Interviewer: How does a helical binder cover a patch of strands where exposed aromatic rings lie among acidic side chains? That is the problem posed by this site on a ribosomal subunit interface protein from Legionellales.

The target is: MQQEPIIEFRHLDRTDALSHFINLNLQRLEHFSTHIVSCHVVVELEQNSQHKGKLFRVNITLTVPGKSLVAHQHDEDLYALIKKTFDVLELRLKEYSEQINRPPTRKIVFHGKVVRLIEDFGFIEDQSGEEFYFNNKAVLHDQFDDLNVGDTVEFHEFLGDKGPQAQHIRRSDYYLNEASQQSR

The starting 71-residue minibinder is: DDDDDERRRRLRKIREVLRALFDAMRRMYERFRESYEANGGDENILRNYLRRMRSILEDMREFLERERRRQ

This is the structural model for those sequences.
Amino acid sequence: MQQEPIIEFRHLDRTDALSHFINLNLQRLEHFSTHIVSCHVVVELEQNSQHKGKLFRVNITLTVPGKSLVAHQHDEDLYALIKKTFDVLELRLKEYSEQINRPPTRKIVFHGKVVRLIEDFGFIEDQSGEEFYFNNKAVLHDQFDDLNVGDTVEFHEFLGDKGPQAQHIRRSDYYLNEASQQSR
Amino acid sequence: DDDDDERRRRLRKIREVLRALFDAMRRMYERFRESYEANGGDENILRNYLRRMRSILEDMREFLERERRRQ
């Protein structure tokens, strides 16, 4: 791992046994892949008003070249929870490794907002504030001229050497479906 | 003169496009530097940055060629 892992405990005490168990699972993950840049583990005891049963939550963010892999789980058994969350990350890390070694069979779709358009060029900003350059050839169905600043778009991130990083750009349906608008 | 007005308008367009591209490249450099340093000089981060820069520079060159041919 290229950086020291960050392990946080919220609403419960760090113990040597717990830290050791987390680090053992990290070592297993590192053995599986050498492309891990960093890892952030958050272990939290959920606060509730009932005096019976403790519910824990584990969030792990694994940074690899080009993206972050995230897993989160909750359970009453803390040690089983930690193991299960790392097992999910191992599966996602395996999927990531297969994508970079051969053409993906499943497209990874990103979302952003068009923040700038000038001539045949454009820029998309995702939720993290990162800007992605694109040109008119990256827009599906020759619809570059239909884009406006402020439009929400979907795109693919290309990790190879072919053209702009953002490609296969299309405007998202403003209201993709009624379920999205009705779910609160 | 009308020719002078057209020349000034074209130069303003070229300047605006180049400024936008240079501003984007500067922001990309700043994010690259932060990520590269934070990740111990990862070669994949560097390669991705160089690919992004090459793509922008190629499109800039093509834009300037189109503006030159309009002469």
């Amino acid at each position: 791992m290229q950086q020291e892992p960050i392990i946080e405990f919220r609403h419960l005490d760090r113990t040597d046994a717990l830290s050791h168990f987390i680090n053992l699972n990290l070592q297993r993950l590192e053995h599986f892949s050498t492309h891990i840049v960093s890892c952030h583990v958050v272990v939290e005891l959920e606060q509730n008003s009932q005096h019976k049963g403790k519910l824990f939550r584990v969030n792990i963010t694994l940074t690899v070249p080009g993206k972050s892999l995230v897993a989160h789980q909750h359970d009453e058994d803390l040690y089983a929870l930690i193991k299960k969350t790392f097992d999910v990350l191992e599966l996602r890390l395996k999927e990531y490794s297969e994508q970079i070694n051969r053409p993906p069979t499943r497209k990874i779709v990103f979302h952003g907002k068009v923040v700038r358009l000038i001539e045949d060029f454009g820029f998309i900003e995702d939720q993290s504030g990162e800007e992605f350059y694109f040109n008119n050839k990256a827009v599906l169905h020759d619809q570059f001229d239909d884009l406006n600043v402020g439009d929400t778009v979907e795109f693919h991130e290309f990790l190879g050497d072919k053209g702009p990083q953002a490609q296969h750009i299309r405007r998202s349906d403003y209201y993709l479906n009624e379920a999205s608008q009705q779910s609160r | 003169d009308d020719d002078d007005d057209e020349r000034r308008r074209r130069l303003r367009k070229i300047r605006e496009v180049l400024r936008a591209l240079f501003d984007a490249m500067r922001r990309m450099y700043e994010r690259f530097r932060e990520s590269y340093e934070a990740n111990g000089g990862d070669e994949n981060i560097l390669r991705n940055y160089l690919r992004r820069m090459r793509s922008i520079l190629e499109d800039m060159r093509e834009f300037l060629e189109r503006e030159r041919r309009r002469q």

Designer: It has to bury nonpolar surface while leaving charged groups with water or a partner. All structures and effects here are computed, not measured. Each step is compared with the baseline, the best design so far.

Interviewer: The first swap in the binder is Met60 to Phe, on helix 2.

Designer: Met60 has no steady contact with the target. The predicted effect is strongly negative, and no reliable binding arrangement emerges. The ring may be hard to accommodate in this particular sequence, though the contacts don't show why.

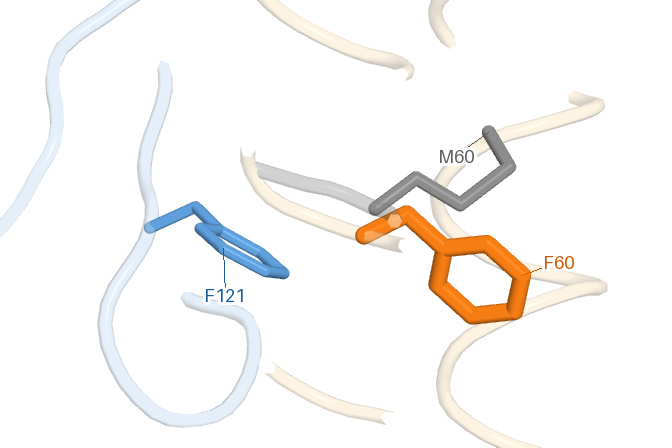
Met60 to Phe is shown near target Phe121, with the old side chain gray, the new one orange and target residues blue. In every panel, a dashed line is a polar contact in that particular model; the text follows the consensus of the predictions, so the two can differ.

Interviewer: What about Arg52 to Leu, on the same helix?

Designer: Arg52 forms a salt bridge with target Glu130 and a hydrogen bond with Gln165. The variant ranks higher and becomes the baseline. The binder shifts, Leu52 rests against target Tyr133 and Gln165, and binder Met28 reaches target Phe123. Covering those rings is probably worth more than the lost polar bonds.

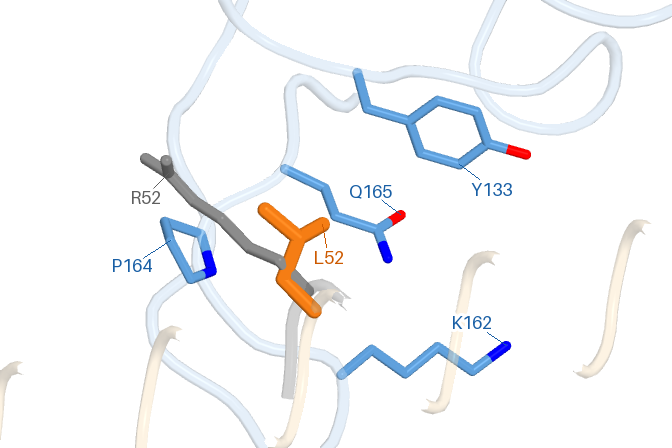
Arg52 to Leu is shown with target Tyr133, Pro164 and Gln165, the old binder overlaid on the new pose.

Interviewer: Met28 to Val with Glu34 to Asp, on helix 1?

Designer: Met28 touches target Phe123 and Tyr133, and Glu34 pairs with target Arg57. Predicted binding is about the same, so neither swap is kept. Val28 retains only Phe123, and Asp34 loses the pairing, suggesting that the missing contacts add little.

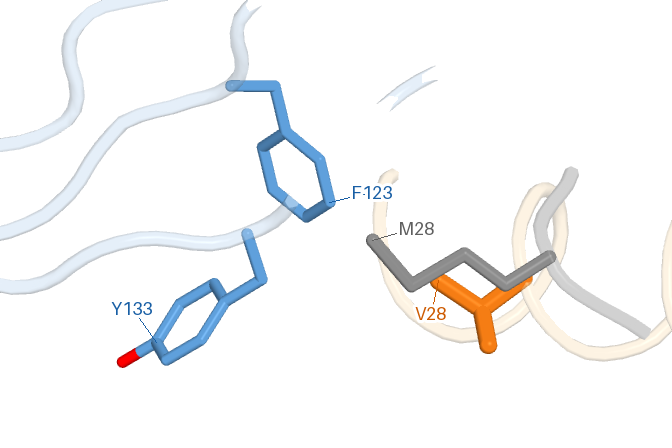
Met28 to Val is shown beside target Phe123 and Tyr133.

Interviewer: And Phe63 to Trp?

Designer: Phe63, late in helix 2, lies against target Glu119 and Phe121. This swap is expected to enhance affinity and is carried forward. Trp63 adds target Asp120, and the binder resettles, bringing its Leu21 onto target Ile118 while some other helix 1 contacts lapse. The larger ring plausibly covers this turn of the target better.

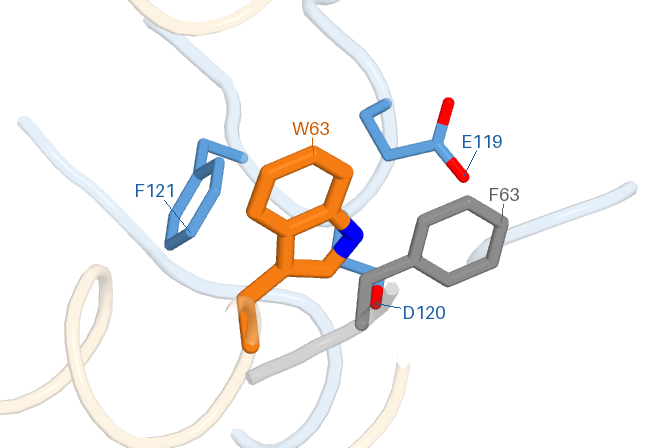
Phe63 to Trp is shown against target Glu119, Asp120 and Phe121.

Interviewer: How do Arg51 to His and Leu52 to Phe fare together?

Designer: On helix 2, Arg51 touches target Asp161 and Lys162, while Leu52 touches target Tyr133, Pro164 and Gln165. The pair ranks far lower and is dropped. Phe52 keeps the same partners, but the binder moves, and its His51 and Ser55 both lose target Lys162. Either the lost charge or the added bulk could be responsible.

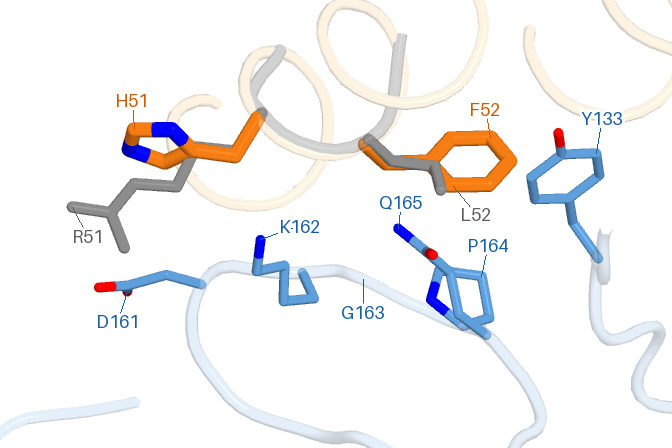
Arg51 to His and Leu52 to Phe are shown with target Tyr133 and Asp161 through Gln165, the old binder overlaid on the new pose.

Interviewer: Ile45 to Ser with Glu62 to Gln?

Designer: Both are on helix 2, where Ile45 has no lasting target partner and Glu62 grazes target Lys137. The predicted effect is neutral, and the baseline stays. Ser45 brushes target Ser68 in a shifted pose, and Gln62 holds nothing steadily. Both positions seem peripheral.

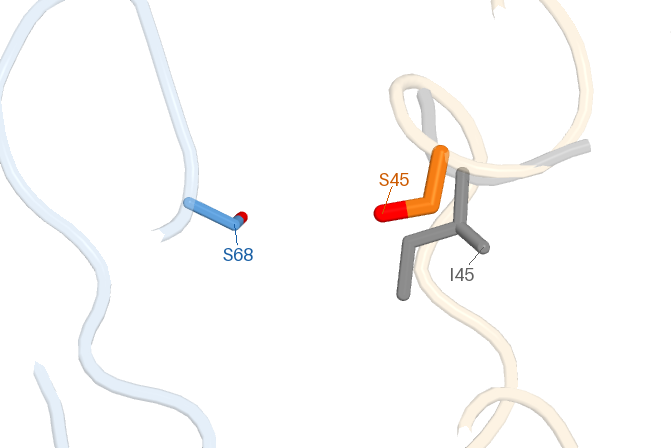
Ile45 to Ser is shown near target Ser68, the old binder overlaid on the new pose.

Interviewer: What happens with Ile56 to Asp?

Designer: Ile56, midway along helix 2, sits on target Tyr133. By the model, the variant is far less likely to bind, so Ile stays. No convincing complex forms, probably because a carboxylate is costly to bury against a ring on an already acidic surface.

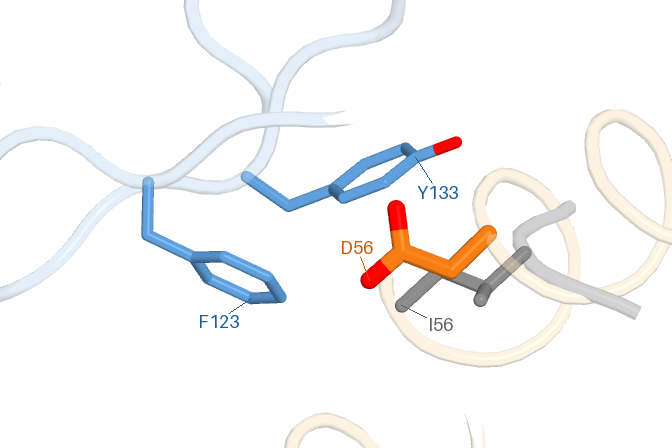
Ile56 to Asp is shown with target Phe123 and Tyr133, the variant overlaid on the earlier pose.

Interviewer: Ala24 to Phe with Asn48 to Arg?

Designer: Ala24 on helix 1 touches target Phe123, and Asn48 on helix 2 skims target Gly163 and Pro164. Predicted binding is stronger, and both swaps join the baseline. Phe24 spans target Phe123, Glu131, Phe132 and Tyr133, while Arg48 forms a salt bridge with target Asp161. As the binder shifts, its Arg27 regains a bridge to target Glu131, and its Lys13 loses one to target Glu119. Filling space and pairing charges may both help, but their shares can't be separated.

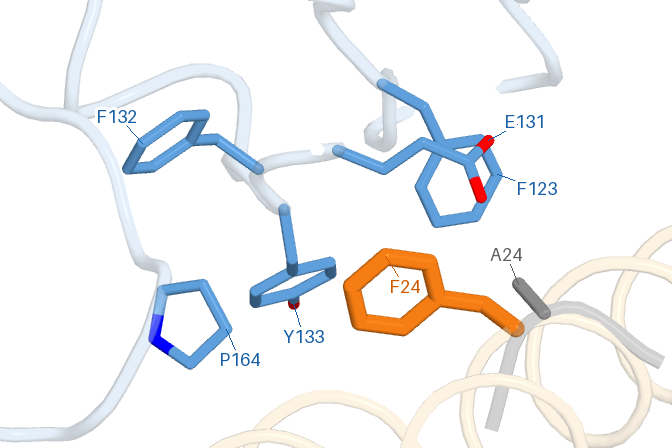
Ala24 to Phe is shown among target Phe123, Glu131, Phe132 and Tyr133, the old binder overlaid on the new pose.

Interviewer: Suppose Ala20 to Val accompanies Met60 to Phe.

Designer: Ala20 on helix 1 touches target Ile118, and Met60 still has no steady target partner. The design ranks about level and isn't kept. Val20 adds target Phe123, and Phe60 grazes target Phe121. The earlier penalty for Phe60 thus seems to depend on the surrounding sequence.

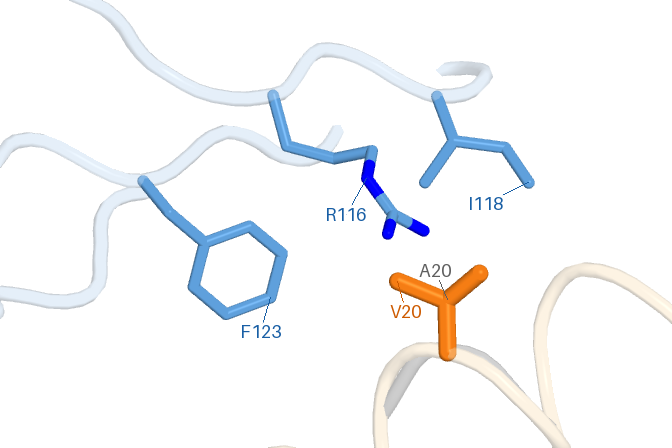
Ala20 to Val is shown with target Arg116, Ile118 and Phe123, the old binder overlaid on the new pose.

Interviewer: And Ala20 to Val with Leu64 to Ile?

Designer: Ala20 again starts on target Ile118, while Leu64 on helix 2 makes no steady target contact. Predicted affinity hardly moves, so the baseline holds. Val20 reaches target Arg116 and Phe123 too, but binder Leu21 loses target Tyr133 and binder Phe24 loses target Phe132. Gains and losses may cancel.

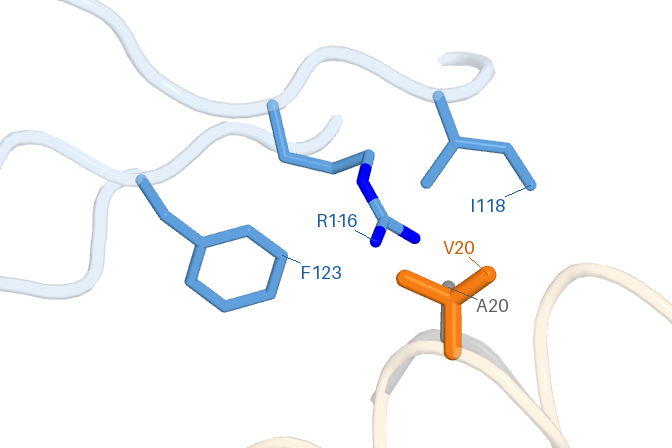
Ala20 to Val in this variant is shown with target Arg116, Ile118 and Phe123, the old binder overlaid on the new pose.

Interviewer: What does Tyr49 to Phe do?

Designer: Tyr49, on helix 2, doesn't steadily engage the target. The ranking is essentially unchanged, and Tyr stays. Phe49 finds no partner either, so the hydroxyl looks dispensable, although binder Glu62 gains a bridge to target Lys137.

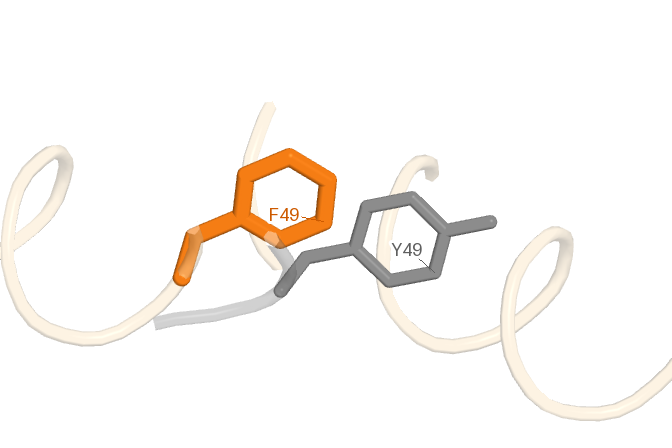
Tyr49 to Phe is shown with no target residue close enough to draw.

Interviewer: Ser35 to Val with Asp59 to Tyr?

Designer: Ser35 on helix 1 has no stable target contact, whereas Asp59 on helix 2 hydrogen-bonds to target Tyr133 and Asn135. The pair is expected to reduce affinity sharply and is discarded. The binder has no dependable placement. Replacing those bonds with a bulky ring is the likelier cause, though this step doesn't isolate it.

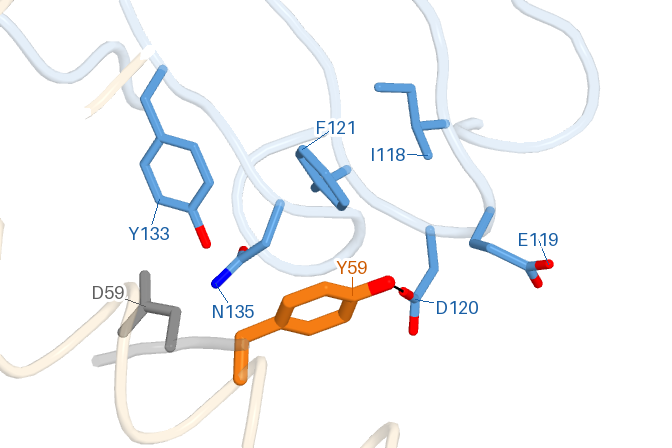
Asp59 to Tyr is shown near target Phe121, Tyr133 and Asn135.

Interviewer: How about Glu16 to Asp, on helix 1?

Designer: Glu16 only brushes target Ile118. The predicted effect is negligible, and the swap isn't kept. The shorter Asp16 makes the same glancing contact.

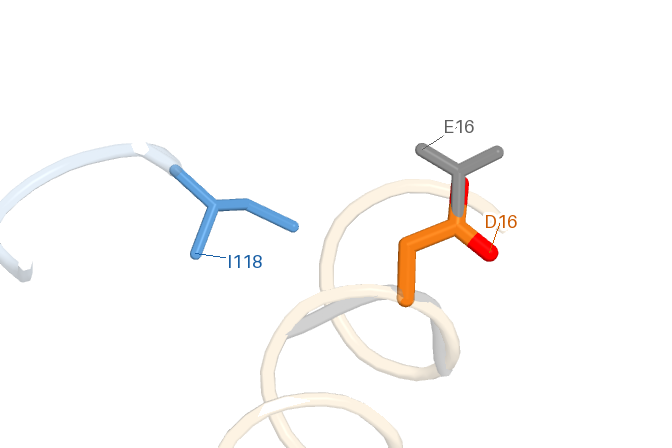
Glu16 to Asp is shown beside target Ile118, the old binder overlaid on the new pose.

Interviewer: And Glu16 to Asn?

Designer: Starting from that same light touch, the design again ranks level, leaving Glu in place. Asn16 also skims target Ile118, so neither length nor charge appears to matter much here.

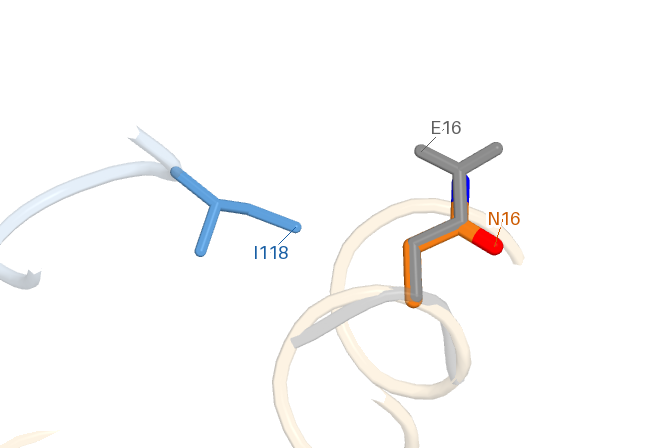
Glu16 to Asn is shown beside target Ile118, the old binder overlaid on the new pose.

Interviewer: Leu18 to Ala?

Designer: Leu18, on helix 1, lacks a steady target partner. The model finds binding about equally likely, and the baseline stands. Ala18 has no partner either, which probably explains the tolerance, and a new bridge from binder Arg31 to target Glu130 brings no evident benefit.

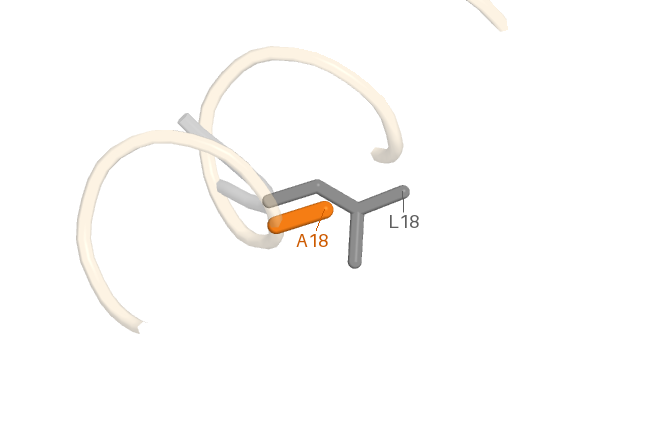
Leu18 to Ala is shown with no target residue near enough to draw.

Interviewer: What about Arg27 to Tyr?

Designer: Arg27 on helix 1 forms a salt bridge with target Glu131. Predicted binding is much weaker, so Arg stays. Tyr27 touches Glu131 but cannot complement its charge, which is the likely cost. Binder Leu21 and Phe24 also lose contacts, but those same losses are tolerated in the Val20 variants.

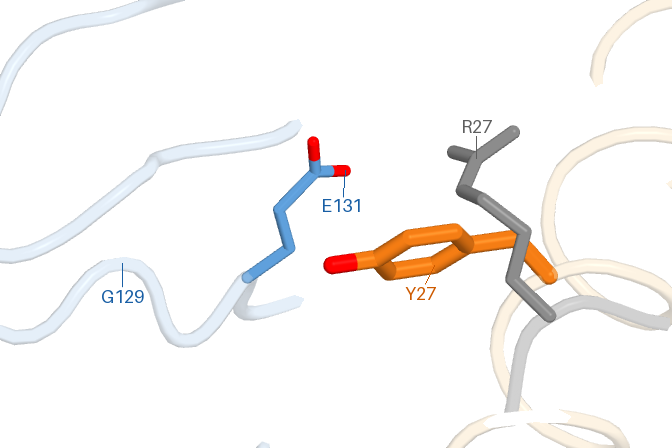
Arg27 to Tyr is shown with target Gly129 and Glu131.

Interviewer: Ala20 to Gln with Ser55 to Leu?

Designer: Ala20 rests on target Ile118, and Ser55 on helix 2 hydrogen-bonds to target Gln165. The predicted effect is strongly negative, and neither is kept. Gln20 gains a hydrogen bond to target Arg116, but Leu55 merely leans on Gln165, and the shifted binder loses the bridge from its Arg48 to target Asp161. A loosened hold on that loop may be the cause, and either swap could trigger it.

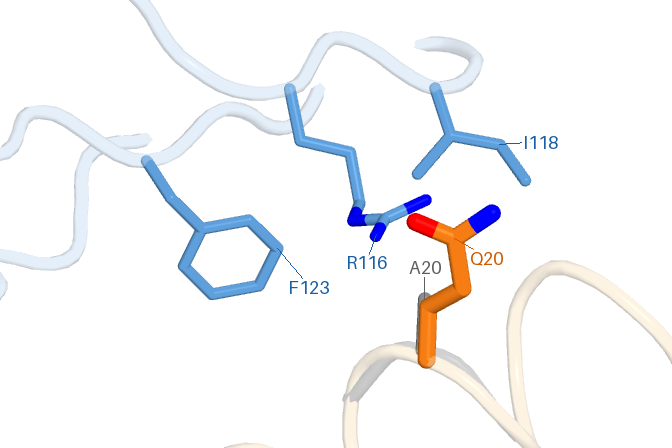
Ala20 to Gln is shown with target Arg116, Ile118 and Phe123, the old binder overlaid on the new pose.

Interviewer: Which design comes out best overall?

Designer: The one carrying Arg52 to Leu, Phe63 to Trp, Ala24 to Phe and Asn48 to Arg. It ranks far higher than the start, and its interface is predicted with confidence.

Its sequence is: DDDDDERRRRLRKIREVLRALFDFMRRMYERFRESYEANGGDENILRRYLRLMRSILEDMREWLERERRRQ

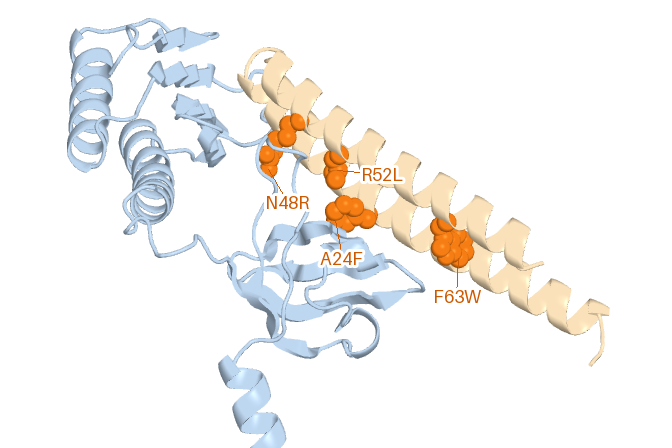
The whole final complex is shown with the target pale blue, the binder pale orange and side chains that differ from the start as orange spheres.

Interviewer: So what does this target want from a binder?

Designer: The predictions favor a nonpolar centre, with binder Val17, Leu21, Phe24 and Ile56 covering target Ile118, Phe121, Phe123 and Tyr133. On the flanks, they prefer Leu at binder position 52, against target Pro164, and the broad Trp at 63, over target Glu119 through Phe121.

Around that centre, they favor matched polar groups: binder Arg27 for target Glu131, binder Arg48 and Arg51 for target Asp161, binder Ser55 for target Gln165, and binder Asp59 for target Tyr133 and Asn135. The evidence for positions 24, 48, 51, 55 and 59 comes only from paired swaps.

They argue against burying an acid at 56 or trading the charge at 27 for a ring, and, less certainly, against bulky replacements for the hydrogen-bonding residues at 55 and 59. Swaps at binder positions with little target contact, such as 16, 18 and 49, offer no predicted gain.